The target is HxlR, a bacterial transcriptional activator of the helix-turn-helix type. The site is a mostly helical surface with an adjoining loop, where charged side chains lie among hydrophobic ones.

Target sequence: MTAHLKQPGEPIAEDCPMRAAMSAIGGKWSLILLYWLDKAPRRFNELQRLVPDISHKVLTEVLRTLEDEALITRTVCGTNVEYAISPHGQSASPLIDAIHDWGQAHLARSMSAQR

Starting binder, an antibody Fv: VH: QVQLQESGPGLVAPSQSLSITCTVSGFLADFVEFNWVRQPPGKGLEWLGMILTDVQTSYNSALKSRLSISKDNSKSQVFLKMNSLHTDDTARYYCARVKSSALGYWGQGTTVTVSS VL: DIVLTQSPASLSASVGETVTITCRASGNVPNKFAWYQQKQGKSPQLLVYYADKLADGVPSRFSGSGSGTQYSLKINSLQPDDFGSYYCQHNYRSLYTFGGGTKLEIK

A model of the two together, with the target as the first chain:
Amino acid sequence: MTAHLKQPGEPIAEDCPMRAAMSAIGGKWSLILLYWLDKAPRRFNELQRLVPDISHKVLTEVLRTLEDEALITRTVCGTNVEYAISPHGQSASPLIDAIHDWGQAHLARSMSAQR
Amino acid sequence: QVQLQESGPGLVAPSQSLSITCTVSGFLADFVEFNWVRQPPGKGLEWLGMILTDVQTSYNSALKSRLSISKDNSKSQVFLKMNSLHTDDTARYYCARVKSSALGYWGQGTTVTVSS
Amino acid sequence: DIVLTQSPASLSASVGETVTITCRASGNVPNKFAWYQQKQGKSPQLLVYYADKLADGVPSRFSGSGSGTQYSLKINSLQPDDFGSYYCQHNYRSLYTFGGGTKLEIK
């Protein structure tokens, strides 16, 4: 979904900020990768081990998208490539933590219901 | 209400091993990062290590050869083991839960004295 | 490894004064920087996380600031309950480092 761009005479939709957020971080893997990169810089193979169900191709594509959104940086250090959360991506750290906390409570509710 | 409680041996002889258990309640331990921190009498806080999963651990580099952290999520317990104790290991030992990338919840701590 | 240099090591102040405690990192760190209060005989309590965000229940007279290598905790209008020890701490690459601490005493 694309955020609404202001047209002459057209008011900005009340949900435009939500649409912008979803465009930047709303993909299946985007928040999961940001969670791990928010904890530490990571090489590609480390991210693959942390998220074993993502394909090599999809990981490459999602990392490129996150870099294009300026949420992560890609740095060449000698022969190694390292990904890290950017300063802009760090502004989303409270959101990432809030989503994780909400998910924890959600899982606890589901596990209590099964018992 | 989030609770953490440490239980340890109290007095231990030098060269022996220390085992401390942190029992937690009020949340699922499965998805939460825990840290161990100690404080020698009259001194500051010293980080020992962290555990998120059995394969995602990190340790204070000066103590790494003597430390092991593990957890049993089904029992809501986190464990600290330290080998080859010295009298300098006398301290109050805390477990803490990470929230918002900081140590948001702390146990009361348990005092361990290493003395012959 | 990043080293945190916390200053001053001790500080005497009167109720109602404003004090500032500083913490310098030996290299740039992400804004995963925290401050803790420890009263005599008690466990540490989180005051500030993400360098400038107050933990739940912390009075607004506390404030954190800083980025990169320089971080500060400011306490406005000291109350009797504020005396104790304060520690800075960073979290980077799954490593946690505490500053040496500041003991804040009544003058």

Numbering runs sequentially along each chain and follows no antibody scheme. Binder residues always carry VH or VL, and residues without a prefix belong to HxlR. All structures and binding effects here are computed, not measured, and may be mistaken.

In the starting model, VH L28 and VH F31 rest on the helix running from Q104 to M111, while VH L52 and VH Q56 lie against W36. Salt bridges join VH E33 to K39, VH K99 to D101 and VL K32 to D38. VL Y50 meets S93, P94 and D97, and CDR-L3 covers P41. Each round mutates the parent sequence, meaning the best design so far.

Round 1 pairs VH F31Y/VL P30A, and against the parent sequence the variant ties on predicted affinity. In CDR-H1, tyrosine lies against Q104 and L107 just as phenylalanine does, which suggests room for the added hydroxyl. In CDR-L1, alanine only grazes Q90, like the proline before it. VH V32 picks up contact with Q104, and VL K32 loses a hydrogen bond to the D38 backbone. Neither mutation is kept.

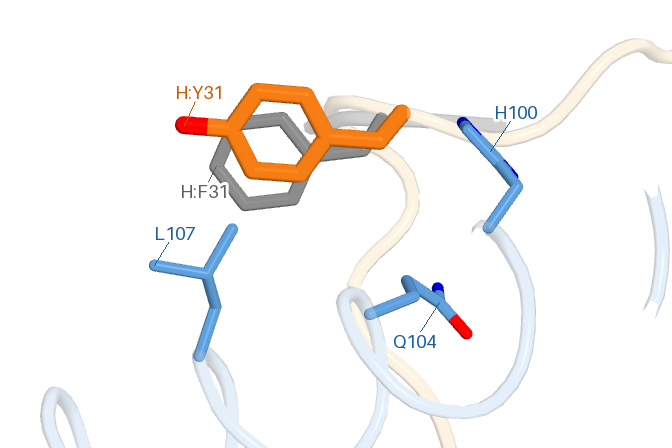
VH F31Y beside H100, Q104 and L107, with the old side chain gray, the new one orange and target residues blue. The close-ups each come from a single predicted structure, whose polar contacts are dashed; the text follows the consensus of the predictions, so the two can differ.

Round 2 tries VH K99R, which seems not to matter for predicted binding. Lysine and arginine at this CDR-H3 position both form a salt bridge with D101. The target's carboxylate apparently accepts either long, positive side chain. The parent sequence keeps its lysine.

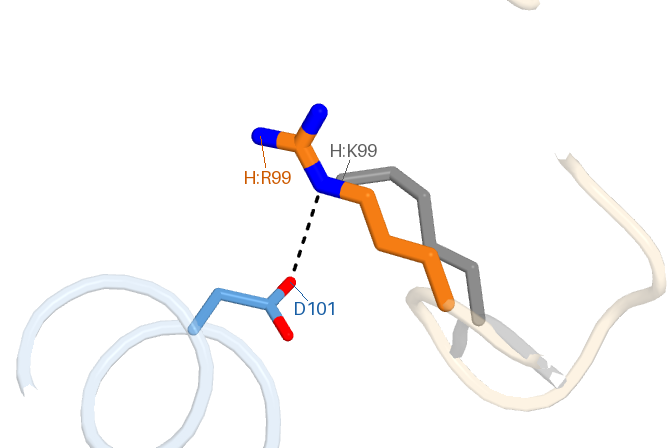
VH K99R with target residue D101.

In round 3, it would seem that VH F31V/VL K32N leaves computed affinity far lower. The variant cannot be placed reliably on the target, so there are no new contacts to read. Valine lacks the ring that spans Q104 and L107, and asparagine lacks the charge and reach that pair lysine with D38. Either loss could be responsible, and the round does not separate them. Both mutations are discarded.

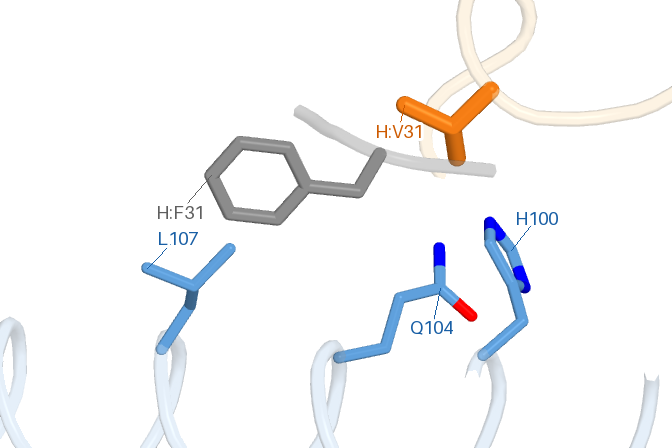
VH F31V near H100, Q104 and L107 of the target.

Round 4 is VH F27K, and if it were made, binding would be expected to stay much the same. The CDR-H1 phenylalanine has no stable contact, whereas lysine reaches M111 in a shifted pose. VH F31 moves from Q104 and L107 to W36, and VH L28 leaves M111. New hydrogen bonds link VH S100 to D101 and the backbone of VL S94 to that of K39. Gains and losses may simply cancel, and the parent sequence stands.

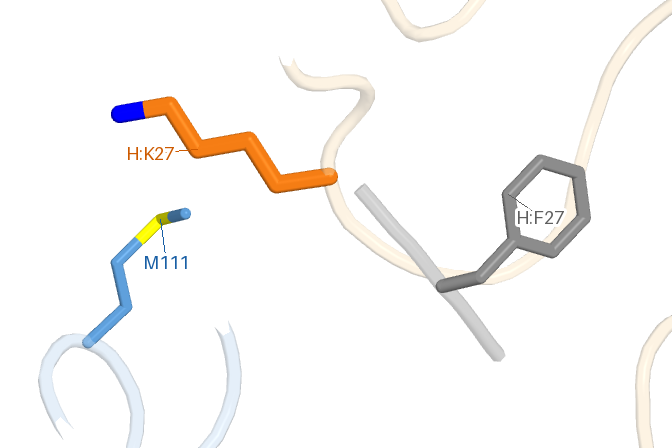
VH F27K and M111, with the old binder overlaid on the new pose.

Carrying VH L52R in round 5, the Fv is predicted to be a much weaker binder than the parent sequence. The CDR-H2 leucine sits against the indole of W36, and with arginine no dependable pose emerges. A likely reason is that a long, charged side chain suits this hydrophobic contact poorly, especially with the positive K39 and R42 nearby. Leucine stays.

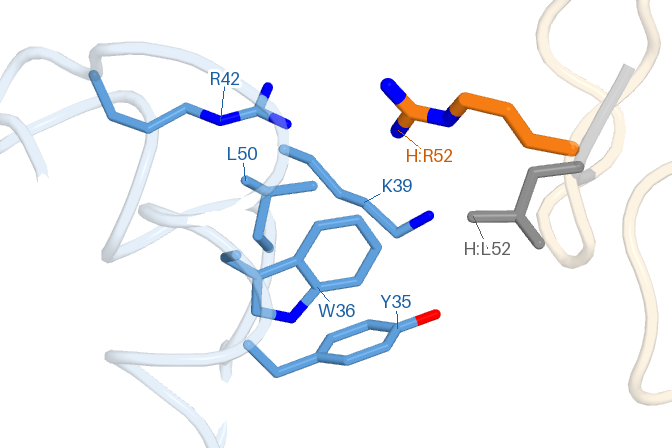
VH L52R among Y35, W36, K39, R42 and L50.

In round 6, the VH F27M variant's modelled engagement with the target likely remains steady. Methionine just brushes Q104, where phenylalanine makes no lasting contact, and VH V32 takes over from VH F31 against Q104. Aromatic, charged and flexible nonpolar residues all fare alike at VH 27, so this side chain probably contributes little. The mutation is set aside.

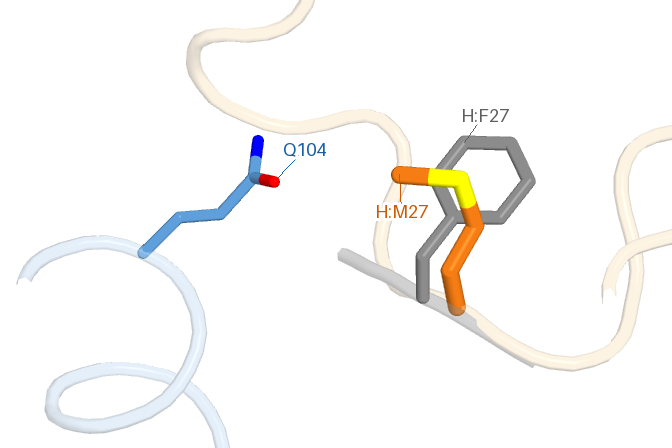
VH F27M with target residue Q104.

Round 7 brings VH Q56R, which loses to the parent sequence on predicted affinity. The CDR-H2 glutamine leans on W36. Arginine gives that up and forms a salt bridge with E46, but also comes close to R42. VH D54 meanwhile gains a salt bridge with R42 and contact with L50. Repulsion between the two arginines may outweigh these additions, so new salt bridges alone are a poor guide. The mutation is dropped.

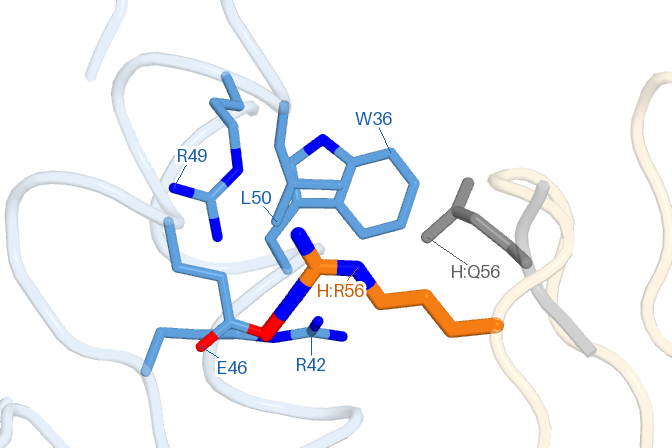
VH Q56R with W36, R42, E46, R49 and L50.

Round 8 combines VH S100M/VL P30F, a pair that seems to help predicted binding. In CDR-H3, serine hardly reaches D97, while methionine lies along both P94 and D97. In CDR-L1, the glancing contact of proline with Q90 becomes a ring resting on P87 and Q90. VL Y50 also settles against D97, although VL K32 loses its hydrogen bond to the D38 backbone. Both larger side chains plausibly bury surface that the small ones leave open, but their shares cannot be told apart here. The double mutant becomes the parent sequence.

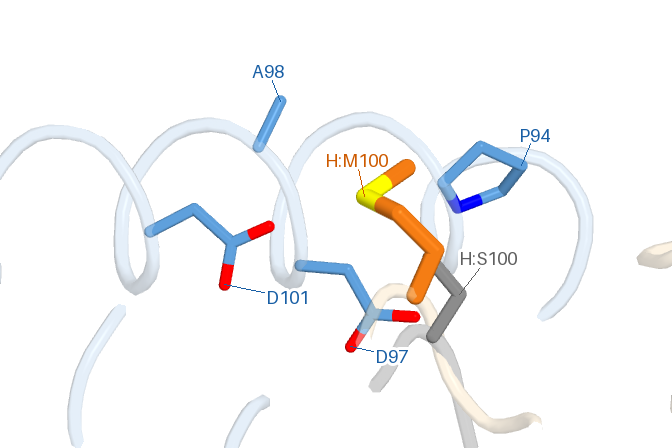
VH S100M beside P94, D97, A98 and D101.

In round 9, VH E33D would seem to leave computed affinity higher. Both acids form a salt bridge from CDR-H1 to K39, so the visible differences lie in neighbouring CDR-H2. There VH D54 comes to rest on W36 and L50, and VH Q56 trades its W36 contact for a hydrogen bond to E46. Shortening the acid by a methylene may let that loop sit more favorably. The mutation is carried forward.

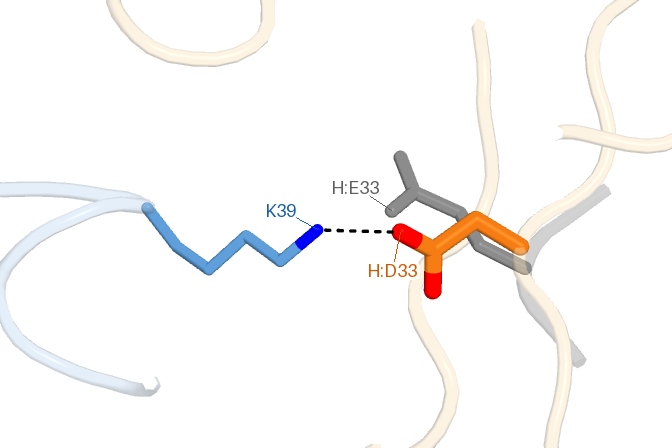
VH E33D with target residue K39.

Round 10 is VL F30V, and if it were made, binding would be expected to suffer. Valine still touches Q90 but falls short of P87, which phenylalanine covers. Hydrogen bonds from VL K32 to Q90 and from VH Q56 to E46 also disappear. This single mutation supports a real contribution from the large ring, though it says nothing about VH M100. Phenylalanine is retained.

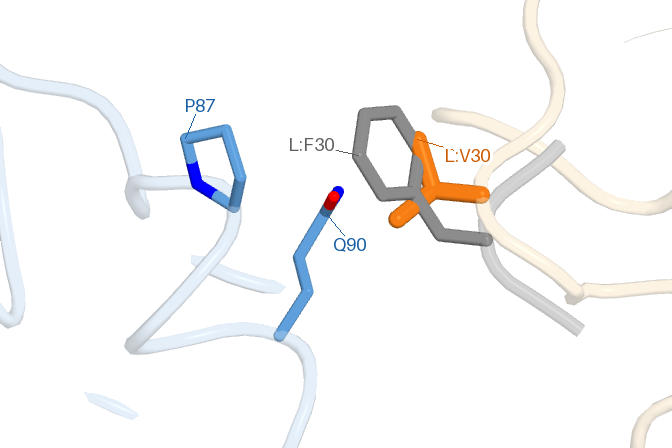
VL F30V next to P87 and Q90.

Carrying VH D33T/VL R93F in round 11, the Fv is modelled as a weaker binder than the parent sequence. Threonine loses the K39 salt bridge and finds no other steady partner. In CDR-L3, phenylalanine extends the arginine's contact with P41 to A40 and I85. The CDR-H2 contacts gained in round 9 vanish, which casts suspicion on the threonine, but neither mutation is tested alone. Both are left behind.

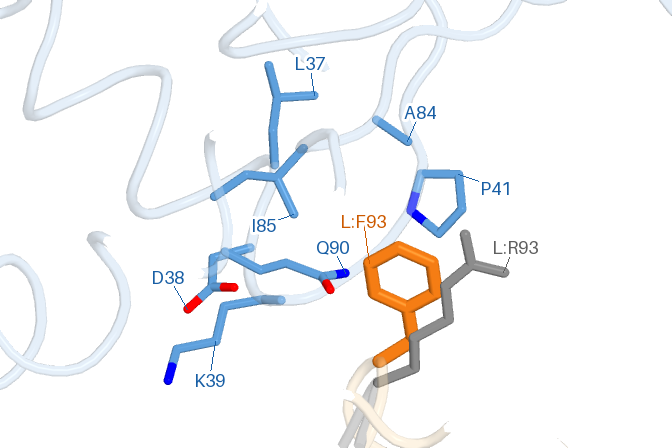
VL R93F with nearby target residues, including K39, P41, A84 and I85.

In round 12, the VH T53N variant's predicted engagement with the target likely intensifies. The residue's own contacts do not explain this, since threonine skims Y35 and W36 and asparagine skims only W36. Around it, CDR-H2 rearranges: VH L52 and VH V55 close onto W36 as VH D54 withdraws from W36 and L50. Covering the indole with aliphatic side chains in place of an acid may be the benefit. The salt bridge from VH D33 to K39 is lost, so it appears dispensable in this arrangement. This variant is the new parent sequence.

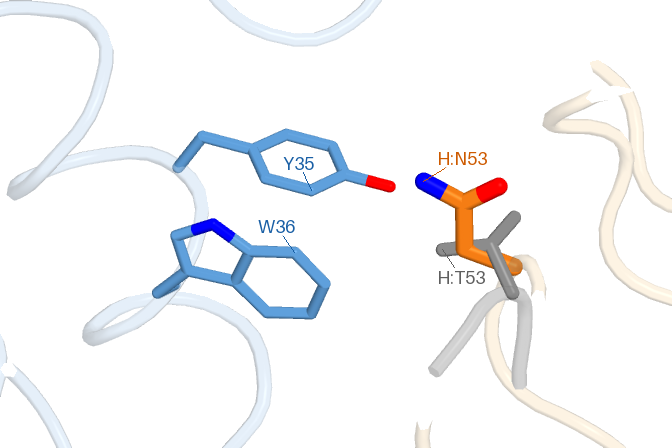
VH T53N beside Y35 and W36.

Round 13 makes VH D54E, which ties with the parent sequence on computed affinity. With CDR-H2 in its present arrangement, neither acid holds a contact with HxlR. The extra methylene preserves the charge and apparently reaches nothing useful. Aspartate stays.

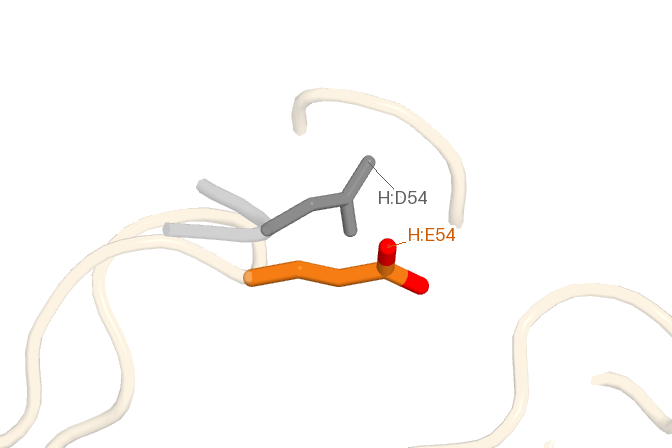
VH D54E, with no target residue close enough to be drawn.

Round 14 tests VH R97E, which seems to make no difference to predicted binding. The arginine, at the base of CDR-H3, is only marginally in touch with Q104, and glutamate has no consistent target contact. VH S101 gains a hydrogen bond to K39 without evident benefit. The charge reversal is probably tolerated because the position is peripheral to the interface. It is not adopted.

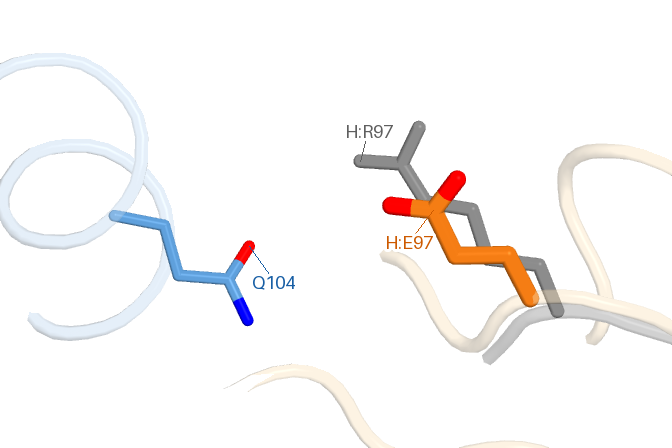
VH R97E with target residue Q104.

Round 15 repeats VH Q56R on the current parent sequence, and it would again seem to leave predicted affinity lower. Glutamine now hydrogen-bonds to R42. Arginine touches A40, bonds to the P41 backbone and pairs with E46, yet once more puts a positive charge beside R42. VH L52 and VH V55 yield W36 to VH D54, reversing the exchange of round 12, and VH L28 leaves A108. A restored salt bridge from VH D33 to K39 and contact between VH F31 and Q104 do not compensate. Charge repulsion is common to both attempts and is a plausible cause, as is poorer coverage of W36. Glutamine is kept.

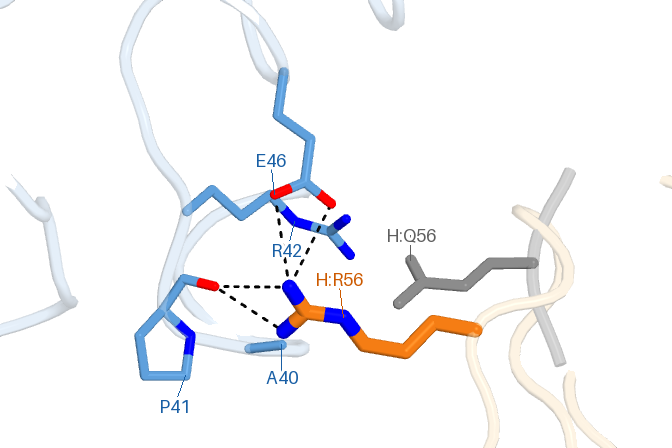
VH Q56R with A40, P41, R42 and E46.

Round 16 is VL Y50R, and if it were made, binding would be expected to be severely compromised. The CDR-L2 tyrosine lies across S93, P94 and D97 and hydrogen-bonds to D97 and the S93 backbone. Arginine, in a shifted pose, stays in contact with S93 and forms salt bridges with D38 and D97, but leaves P94. VH M100 also comes off P94 and A98, and VH S101 loses its hydrogen bond to D97. Contacts regained elsewhere with D38, K39 and P41 do not rescue the variant. The flat ring seems to support a close fit shared with CDR-H3 that charge pairing cannot replace. Tyrosine stays.

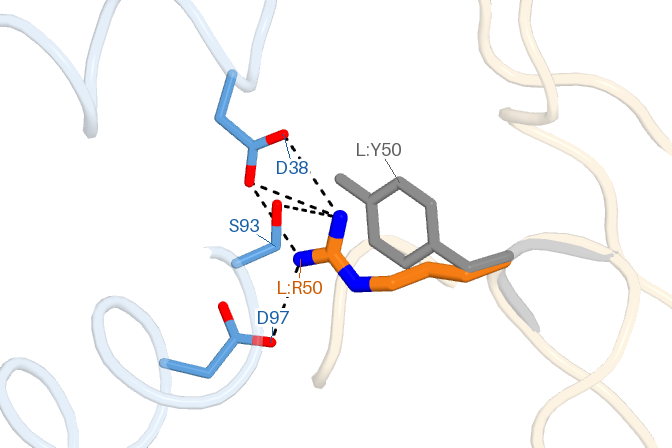
VL Y50R with D38, S93 and D97, the old binder overlaid on the new pose.

The best design overall is the one from round 12, carrying VH E33D/T53N/S100M and VL P30F. It is predicted to bind far better than the starting Fv, and its interface is modelled with moderate confidence.

Final sequence: VH: QVQLQESGPGLVAPSQSLSITCTVSGFLADFVDFNWVRQPPGKGLEWLGMILNDVQTSYNSALKSRLSISKDNSKSQVFLKMNSLHTDDTARYYCARVKMSALGYWGQGTTVTVSS VL: DIVLTQSPASLSASVGETVTITCRASGNVFNKFAWYQQKQGKSPQLLVYYADKLADGVPSRFSGSGSGTQYSLKINSLQPDDFGSYYCQHNYRSLYTFGGGTKLEIK

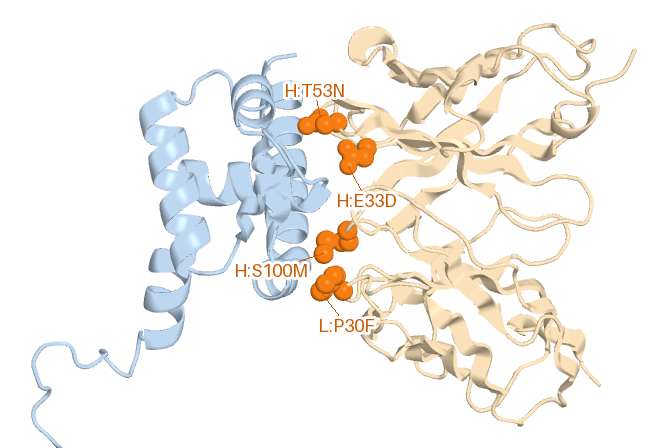
The final complex, with HxlR pale blue, the binder pale orange and side chains that differ from the start as orange spheres.

The predictions favor a binder that lays large side chains along the stretch from P87 to A98. That means an aromatic ring at VL 30 over P87 and Q90, and tyrosine at VL 50 over S93, P94 and D97. Methionine at VH 100 fits beside them, although its effect is never isolated. On the other side of the site, W36 appears best covered by the aliphatic VH L52 and VH V55, with asparagine at VH 53 and neutral glutamine at VH 56 facing R42. At VH 33, aspartate is favored over glutamate, even though its salt bridge is absent from the final model.

VH L28 and an aromatic residue at VH 31 cover the helix around L107 and M111. Positive charge suits the places where it meets an acid directly, with lysine or arginine at VH 99 for D101 and lysine at VL 32 for D38. The mutations tried at VH 27, VH 54 and VH 97 change little. The predictions disfavor arginine at VH 52, VH 56 or VL 50, valine in place of the ring at VL 30, and the pairs VH F31V/VL K32N and VH D33T/VL R93F. On this surface, a new salt bridge is not expected to repay lost hydrophobic contact or a like charge close by.